The target, annotated as a mitogen-activated protein kinase from Neocallimastigaceae and possibly a single domain of it, had this sequence: MDIQKEFDNIISKTQGLQAIIVSDKDGVILIQSTNPAFSLNNIDSSLSTSFAVACDQIGKIGLSKNKSITTFYKYHQMIQFNYNPLIITFIADKNANTGYLLNIGNDFEKPLSAIANSIVNSENNNYNNKQ

The starting binder was a nanobody: QVQLQESGGGLVQSGGSLRLSCAASRNLLDFLRMGWYRQAPGNQRELVASILRRGTTNYVDSVKGRFTISRDIAENTVYLQMNSLNPEDTAVYYCKGYIFSLDELYKYWGKGTQVTVSS

The site combined the target's strand residues L30, I31 and L86, loop residues D24, V28, I29 and P85, and helix residues L112 and I115. It was mostly hydrophobic, with an acidic group at D24, and the nanobody met it with its binding loops, CDR1, CDR2 and CDR3. All structures and binding effects here were computed, and none was measured in an experiment.

The first candidate carried Y106P in CDR3, an edit that basically left predicted binding where it was. The binder's tyrosine had rested against target K130, whereas proline found no stable partner and the nanobody shifted. That contact appeared dispensable, but removing it brought no advantage, so the starting sequence remained the best design so far.

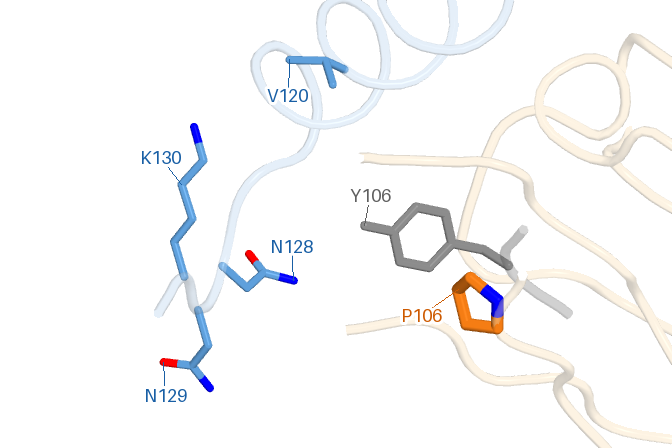
Y106P is shown with target V120, N128, N129 and K130, with the old side chain in gray, the new one in orange and target residues in blue. Only one of the repeated predictions is pictured each time, with dashes for its possible hydrogen bonds; the text goes by what most predictions agree on, which may be fewer bonds.

The variant with L32I and R33H in CDR1 was expected to bind less tightly than the best design so far. Isoleucine preserved the packing against target L30 and I31. Histidine kept arginine's contact with target L30 and its hydrogen bond to the I29 backbone, but no longer reached V28. The binder also moved, losing CDR3 contacts that included the salt bridge from its K107 to target D24. These knock-on losses may have explained the decline, and the pair was dropped.

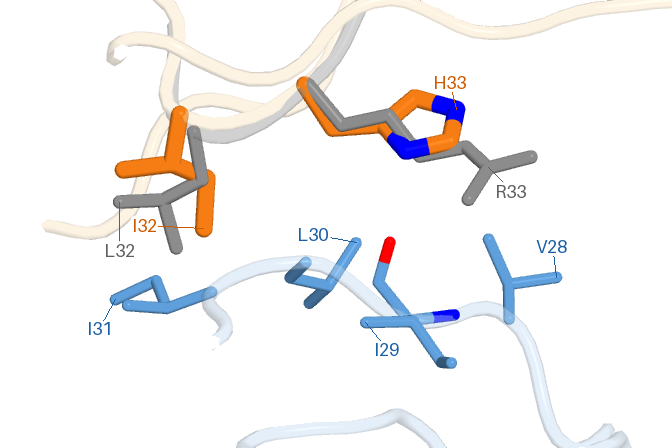
L32I and R33H are shown with target V28, I29, L30 and I31.

Against the target, a candidate with L102W and L105H in CDR3 performed far worse in the predictions than the best design so far. Binder L102 had lacked a steady partner, while L105 had lain against target D24, L30 and P85. The variant could not be placed reliably, leaving it open whether the bulky tryptophan, the more polar histidine or both were responsible.

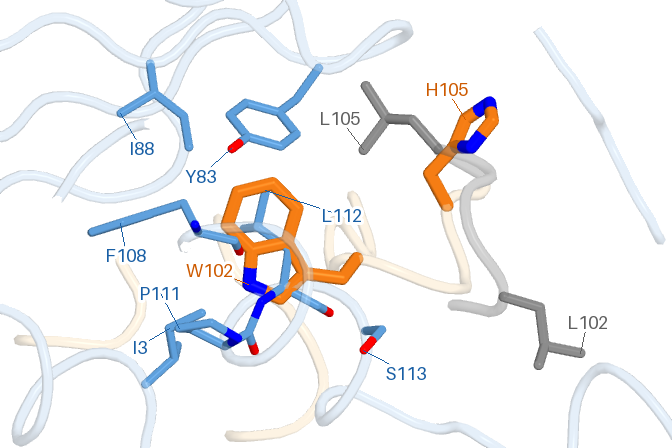
L102W and L105H are overlaid on the earlier design's pose, with target residues including Y83, F108 and L112.

With R33W in CDR1 and K107R in CDR3, affinity was estimated to be far lower than that of the best design so far. Binder R33 had engaged target V28, I29 and L30, and binder K107 had paired with target D24 while contacting N129 and Q131. No dependable arrangement emerged for the variant. Arginine preserved the charge at position 107, making tryptophan the more drastic change, but their effects could not be separated.

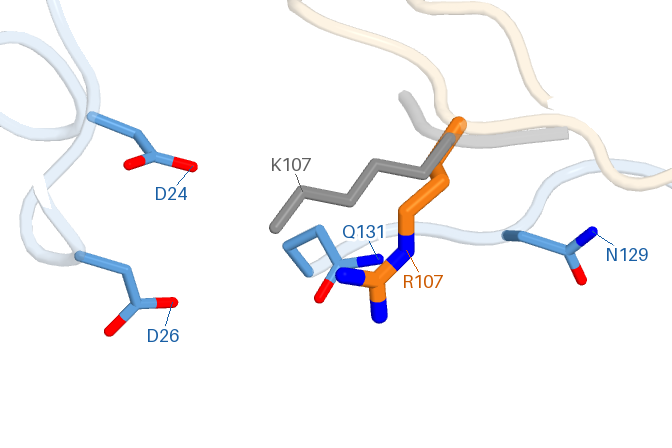
K107R is overlaid on the earlier design's pose, with target D24, D26, N129 and Q131.

For L105Y in CDR3, modelled binding was steady. Tyrosine covered target D24, L30 and P85 as leucine had, and added a hydrogen bond to D24 as the pose adjusted. A new hydrogen bond often does little more than replace one made with water, which may have happened here. The edit was not kept.

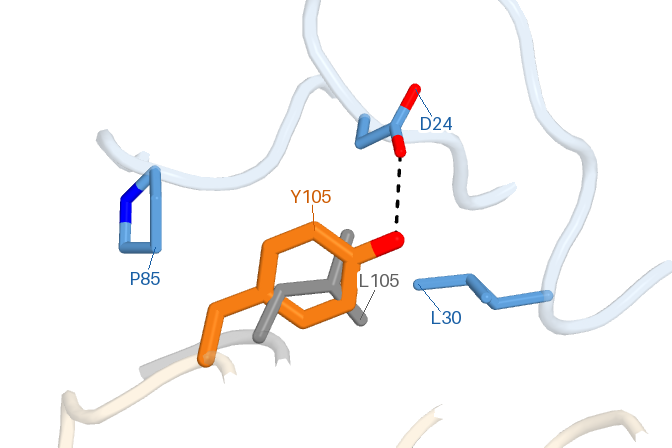
L105Y is shown with target D24, L30 and P85.

When R26H in CDR1 and Y98Q in CDR3 were introduced into the best design so far, predicted binding declined sharply. Binder R26 had made no lasting contact, whereas Y98 had leaned on target V28 and L30. The variant's position was uncertain. Trading an aromatic ring for a polar amide beside those hydrophobic residues was a plausible cause, though this candidate did not isolate it.

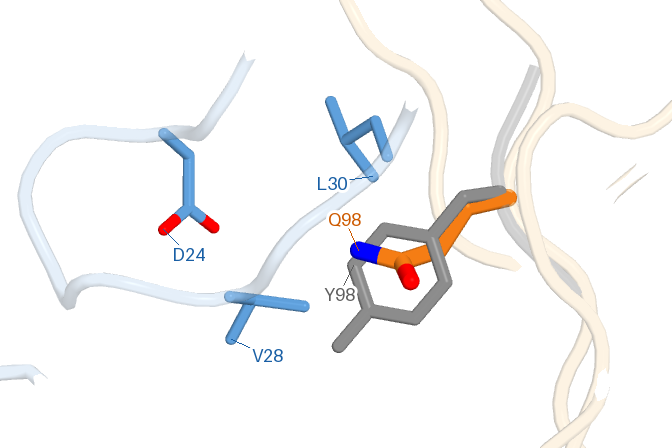
Y98Q is overlaid on the earlier design's pose, with target D24, V28 and L30.

Put simply, L105M in CDR3 pushed predicted binding far downward. Leucine had fitted against target D24, L30 and P85, but methionine yielded no trustworthy complex. Since tyrosine had been tolerated, hydrophobicity alone seemed insufficient here. A flexible, unbranched chain may have filled the space less well than leucine or a rigid ring.

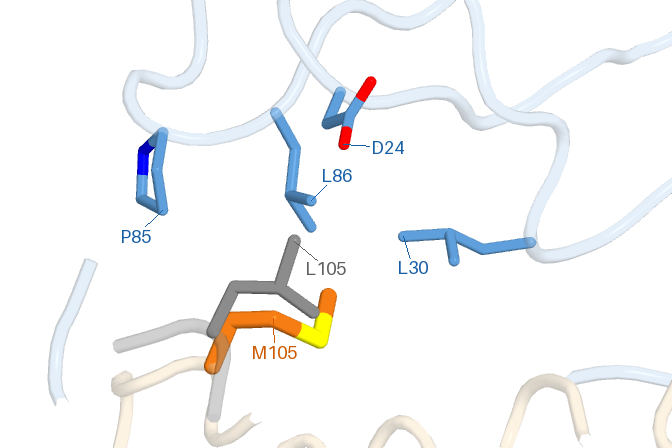
L105M is overlaid on the earlier design's pose, with target D24, L30, P85 and L86.

The D103G variant, edited in CDR3, was expected to bind more tightly than the best design so far. Both aspartate and glycine only grazed target P85, so direct contacts did not explain the gain. Glycine may have allowed an easier turn in the loop, or shedding a charge near a hydrophobic surface may have helped. D103G was carried forward.

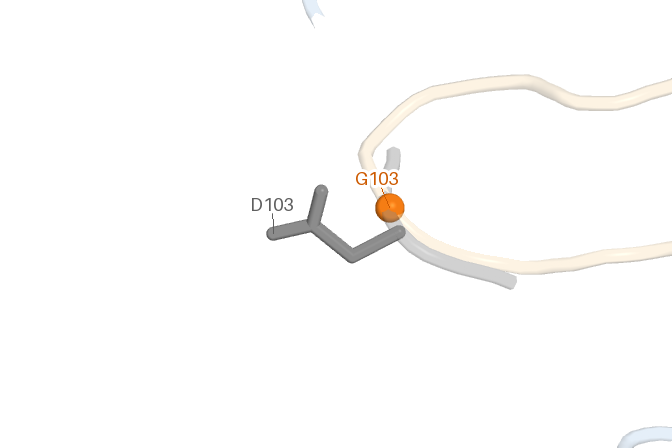
D103G is shown with no target residue near enough to be drawn.

A candidate combining L102M and L105Y in CDR3 was predicted to perform on par with the best design so far. Binder L102 had only brushed target A116, while methionine settled against V120. Tyrosine again kept the packing at position 105 and added a hydrogen bond to target D24. The pose changed, the extra contacts brought no net benefit, and neither edit was retained.

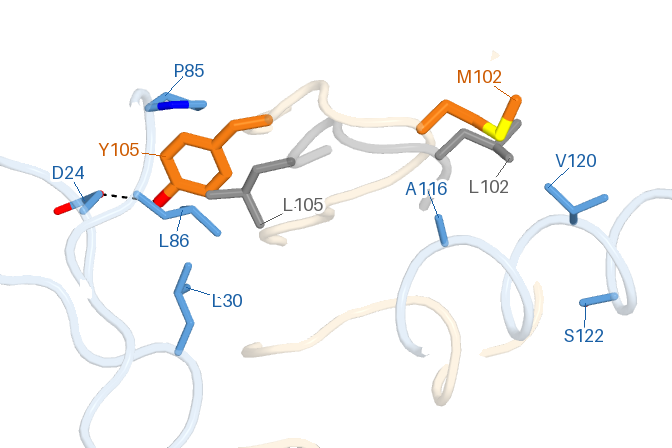
L102M and L105Y are shown with target residues including D24, L30, P85, A116 and V120.

With L52V in CDR2 and G103R in CDR3, estimated affinity was much lower than that of the best design so far. The shorter valine scarcely reached target I29 and L30, where leucine had packed. Arginine replaced glycine's faint contact with target P85 by a salt bridge to E109. Lost packing, lost loop flexibility or both may have outweighed that attractive charge pair.

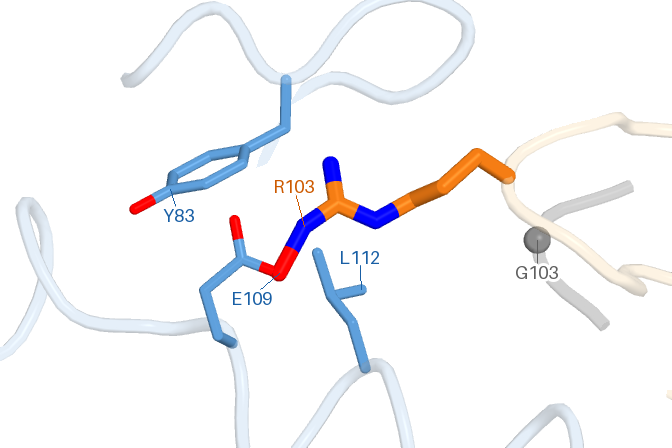
G103R is shown with target Y83, E109 and L112.

For Y108R in CDR3, computed binding was about unchanged. Tyrosine had merely skimmed target Y127 and N128, and arginine held no consistent contact in the shifted pose. This position seemed to contribute little to the interface, and the tyrosine stayed.

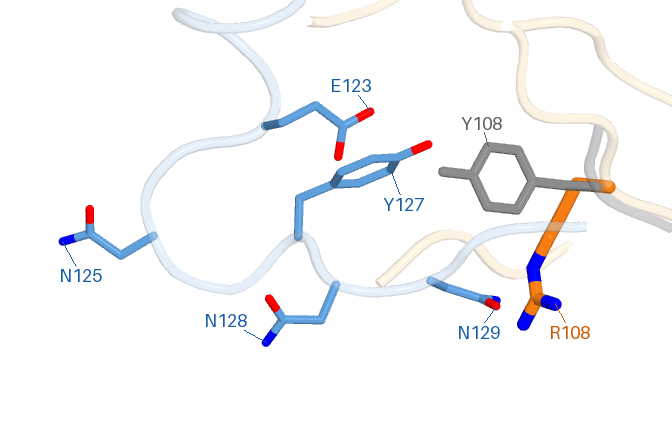
Y108R is shown with target E123, N125, Y127, N128 and N129.

When R33V was introduced into CDR1 of the best design so far, modelled binding fell steeply. Valine still touched target L30, but lost arginine's packing against V28 and its hydrogen bond to the I29 backbone. The binder moved, bringing its L52 against target I31 and Q32 and its Y106 against target Y127, without making up the loss. This single edit suggested that position 33 needed reach and a side-chain hydrogen bond donor, both of which valine lacks.

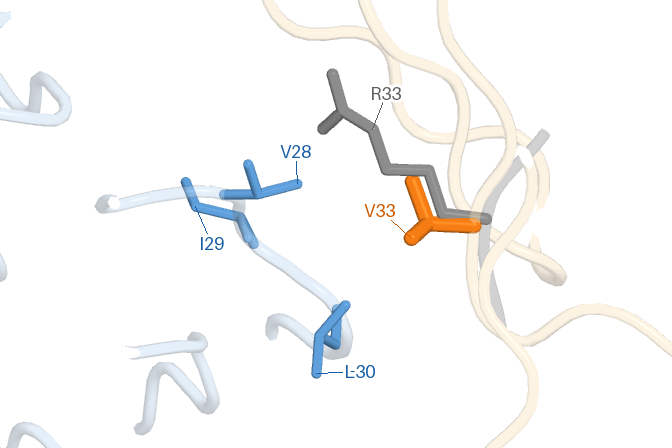
R33V is shown with target V28, I29 and L30.

Together, L105I and K107A in CDR3 drove predicted binding a long way down. Alanine could not reproduce lysine's salt bridge to target D24, and isoleucine moved the branch point of a side chain that had fitted against target D24, L30 and P85. With no reliable placement for the variant, either edit could have been the cause.

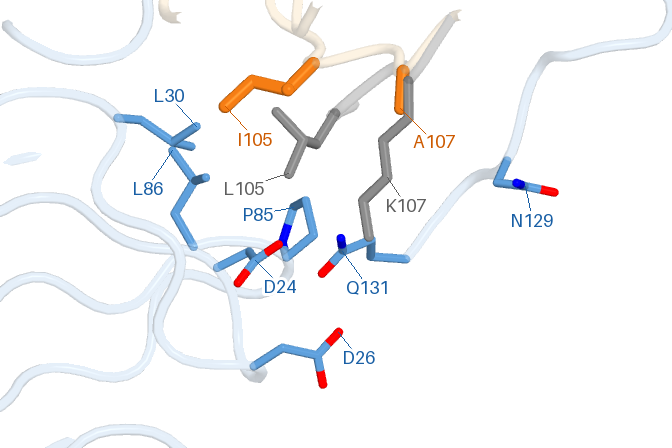
L105I and K107A are overlaid on the earlier design's pose, with target residues including D24, L30, P85 and Q131.

The L32F variant, edited in CDR1, was expected to bind far less tightly than the best design so far. Phenylalanine retained target L30 and I31 and also reached I115 and I119, while binder L102 gained contact with target V120. The contacts alone did not account for the result. Because the pose moved, the larger ring may have wedged the binder away from a better overall fit.

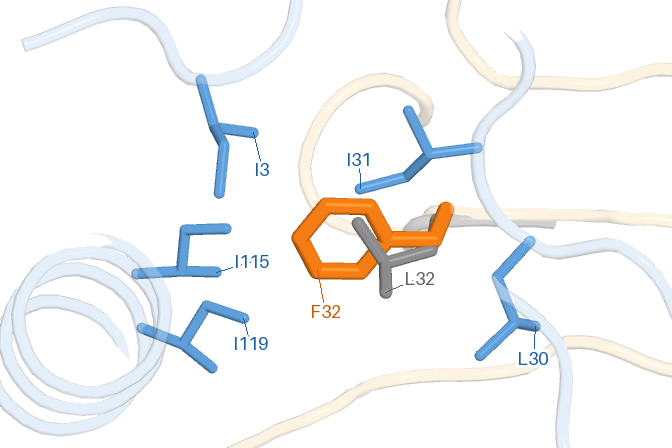
L32F is shown with target I3, L30, I31, I115 and I119.

Against the target, a candidate with R54G in CDR2 and F100Y in CDR3 was predicted to outperform the best design so far. Glycine gave up arginine's salt bridge to target D8 and most of its contact with Q4. Tyrosine stayed on target L86, L112 and I115, though it lost phenylalanine's contact with P85. These losses offered no clear reason for the gain, and neither edit could be credited alone. Both were carried forward.

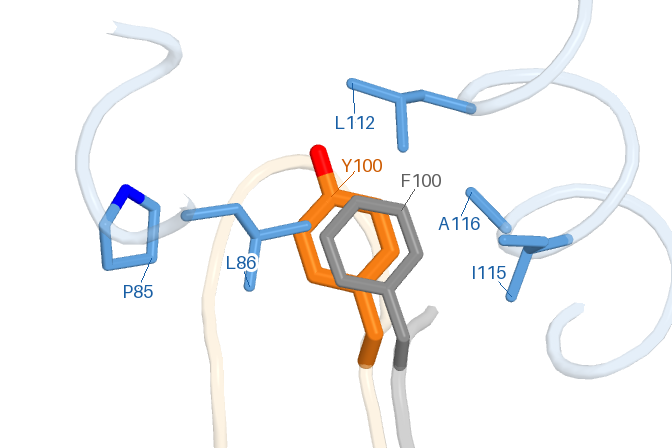
F100Y is shown with target P85, L86, L112, I115 and A116.

With Y98L in CDR3, affinity was estimated to be far below that of the best design so far. Tyrosine had covered target V28 and L30, and with leucine the binder could not be positioned with confidence. Taken with the earlier candidate containing Y98Q, this suggested a need for tyrosine's size or flat ring that a smaller hydrophobic residue could not meet.

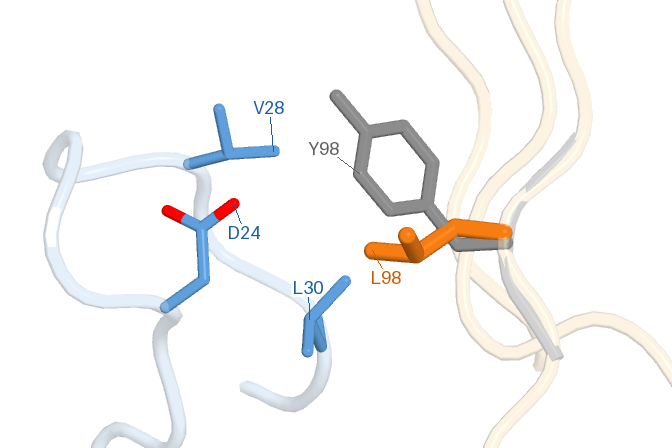
Y98L is overlaid on the earlier design's pose, with target D24, V28 and L30.

For R26N in CDR1 combined with R53I in CDR2, predicted binding was higher. Binder R26 had lightly touched target I119 and S122, and asparagine made no persistent contact. Binder R53 had only grazed target M1, I3 and S118, whereas isoleucine packed against I3. That hydrophobic match was a reasonable explanation, although R26N or the reduced positive charge might also have contributed. Both edits were kept.

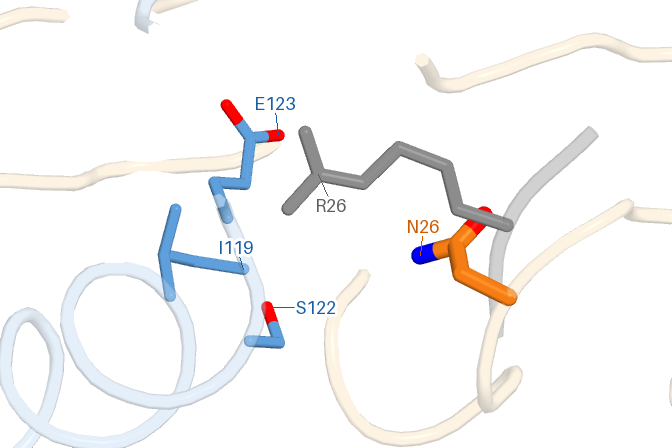
R26N is shown with target I119, S122 and E123.

When L52Y in CDR2 and S101E in CDR3 entered the best design so far, computed binding declined greatly. Tyrosine maintained leucine's contacts with target I29 and L30. Serine had sat against target I119, but glutamate brought a negative charge close to target E123. In the altered pose, binder L32 lost target I31, while binder K107 gained a salt bridge to target D26. Charge repulsion, the tyrosine's bulk or both could have been responsible, and the pair was discarded.

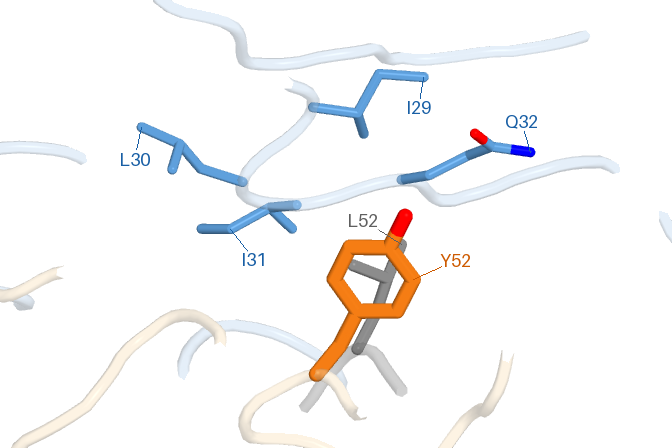
L52Y is shown with target I29, L30, I31 and Q32.

The best design overall carried R26N, R53I, R54G, F100Y and D103G. It was predicted to bind far better than the starting nanobody, with a confidently modelled interface, and its sequence was: QVQLQESGGGLVQSGGSLRLSCAASNNLLDFLRMGWYRQAPGNQRELVASILIGGTTNYVDSVKGRFTISRDIAENTVYLQMNSLNPEDTAVYYCKGYIYSLGELYKYWGKGTQVTVSS

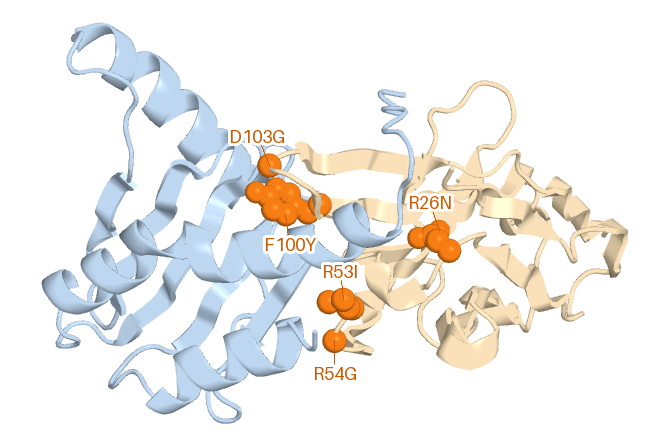
The whole final complex is shown with the target in pale blue, the binder in pale orange and the side chains that differ from the start as orange spheres.

The predictions favored a binder that fitted closely around target L30 and its neighbours. On the binder, that meant leucine at positions 32 and 52, tyrosine at 98, and leucine or tyrosine at 105. Polar contacts accompanied this packing: the long R33 side chain hydrogen-bonded to the backbone of target I29, and binder K107 offered a positive charge to target D24.

Beyond that core, the favored design extended its cover of hydrophobic surface. Binder Y100 laid an aromatic ring on target L86, L112 and I115, binder I99 and S101 met target I119, binder L102 met target V120, and binder I53 met target I3. Glycine was preferred at binder position 103, and glycine at 54 was favored in combination with Y100.

The predictions argued against a short side chain at binder position 33, a bulky ring at 32, replacing the tyrosine at 98, and methionine at 105. Less certainly, because the evidence came from paired edits, they also argued against resizing binder L52, removing the charge at 107, or placing an acid near target E123. An added hydrogen bond, salt bridge or packing contact was no guarantee of better predicted binding, and every candidate that improved it left the binder residues surrounding target L30 unchanged.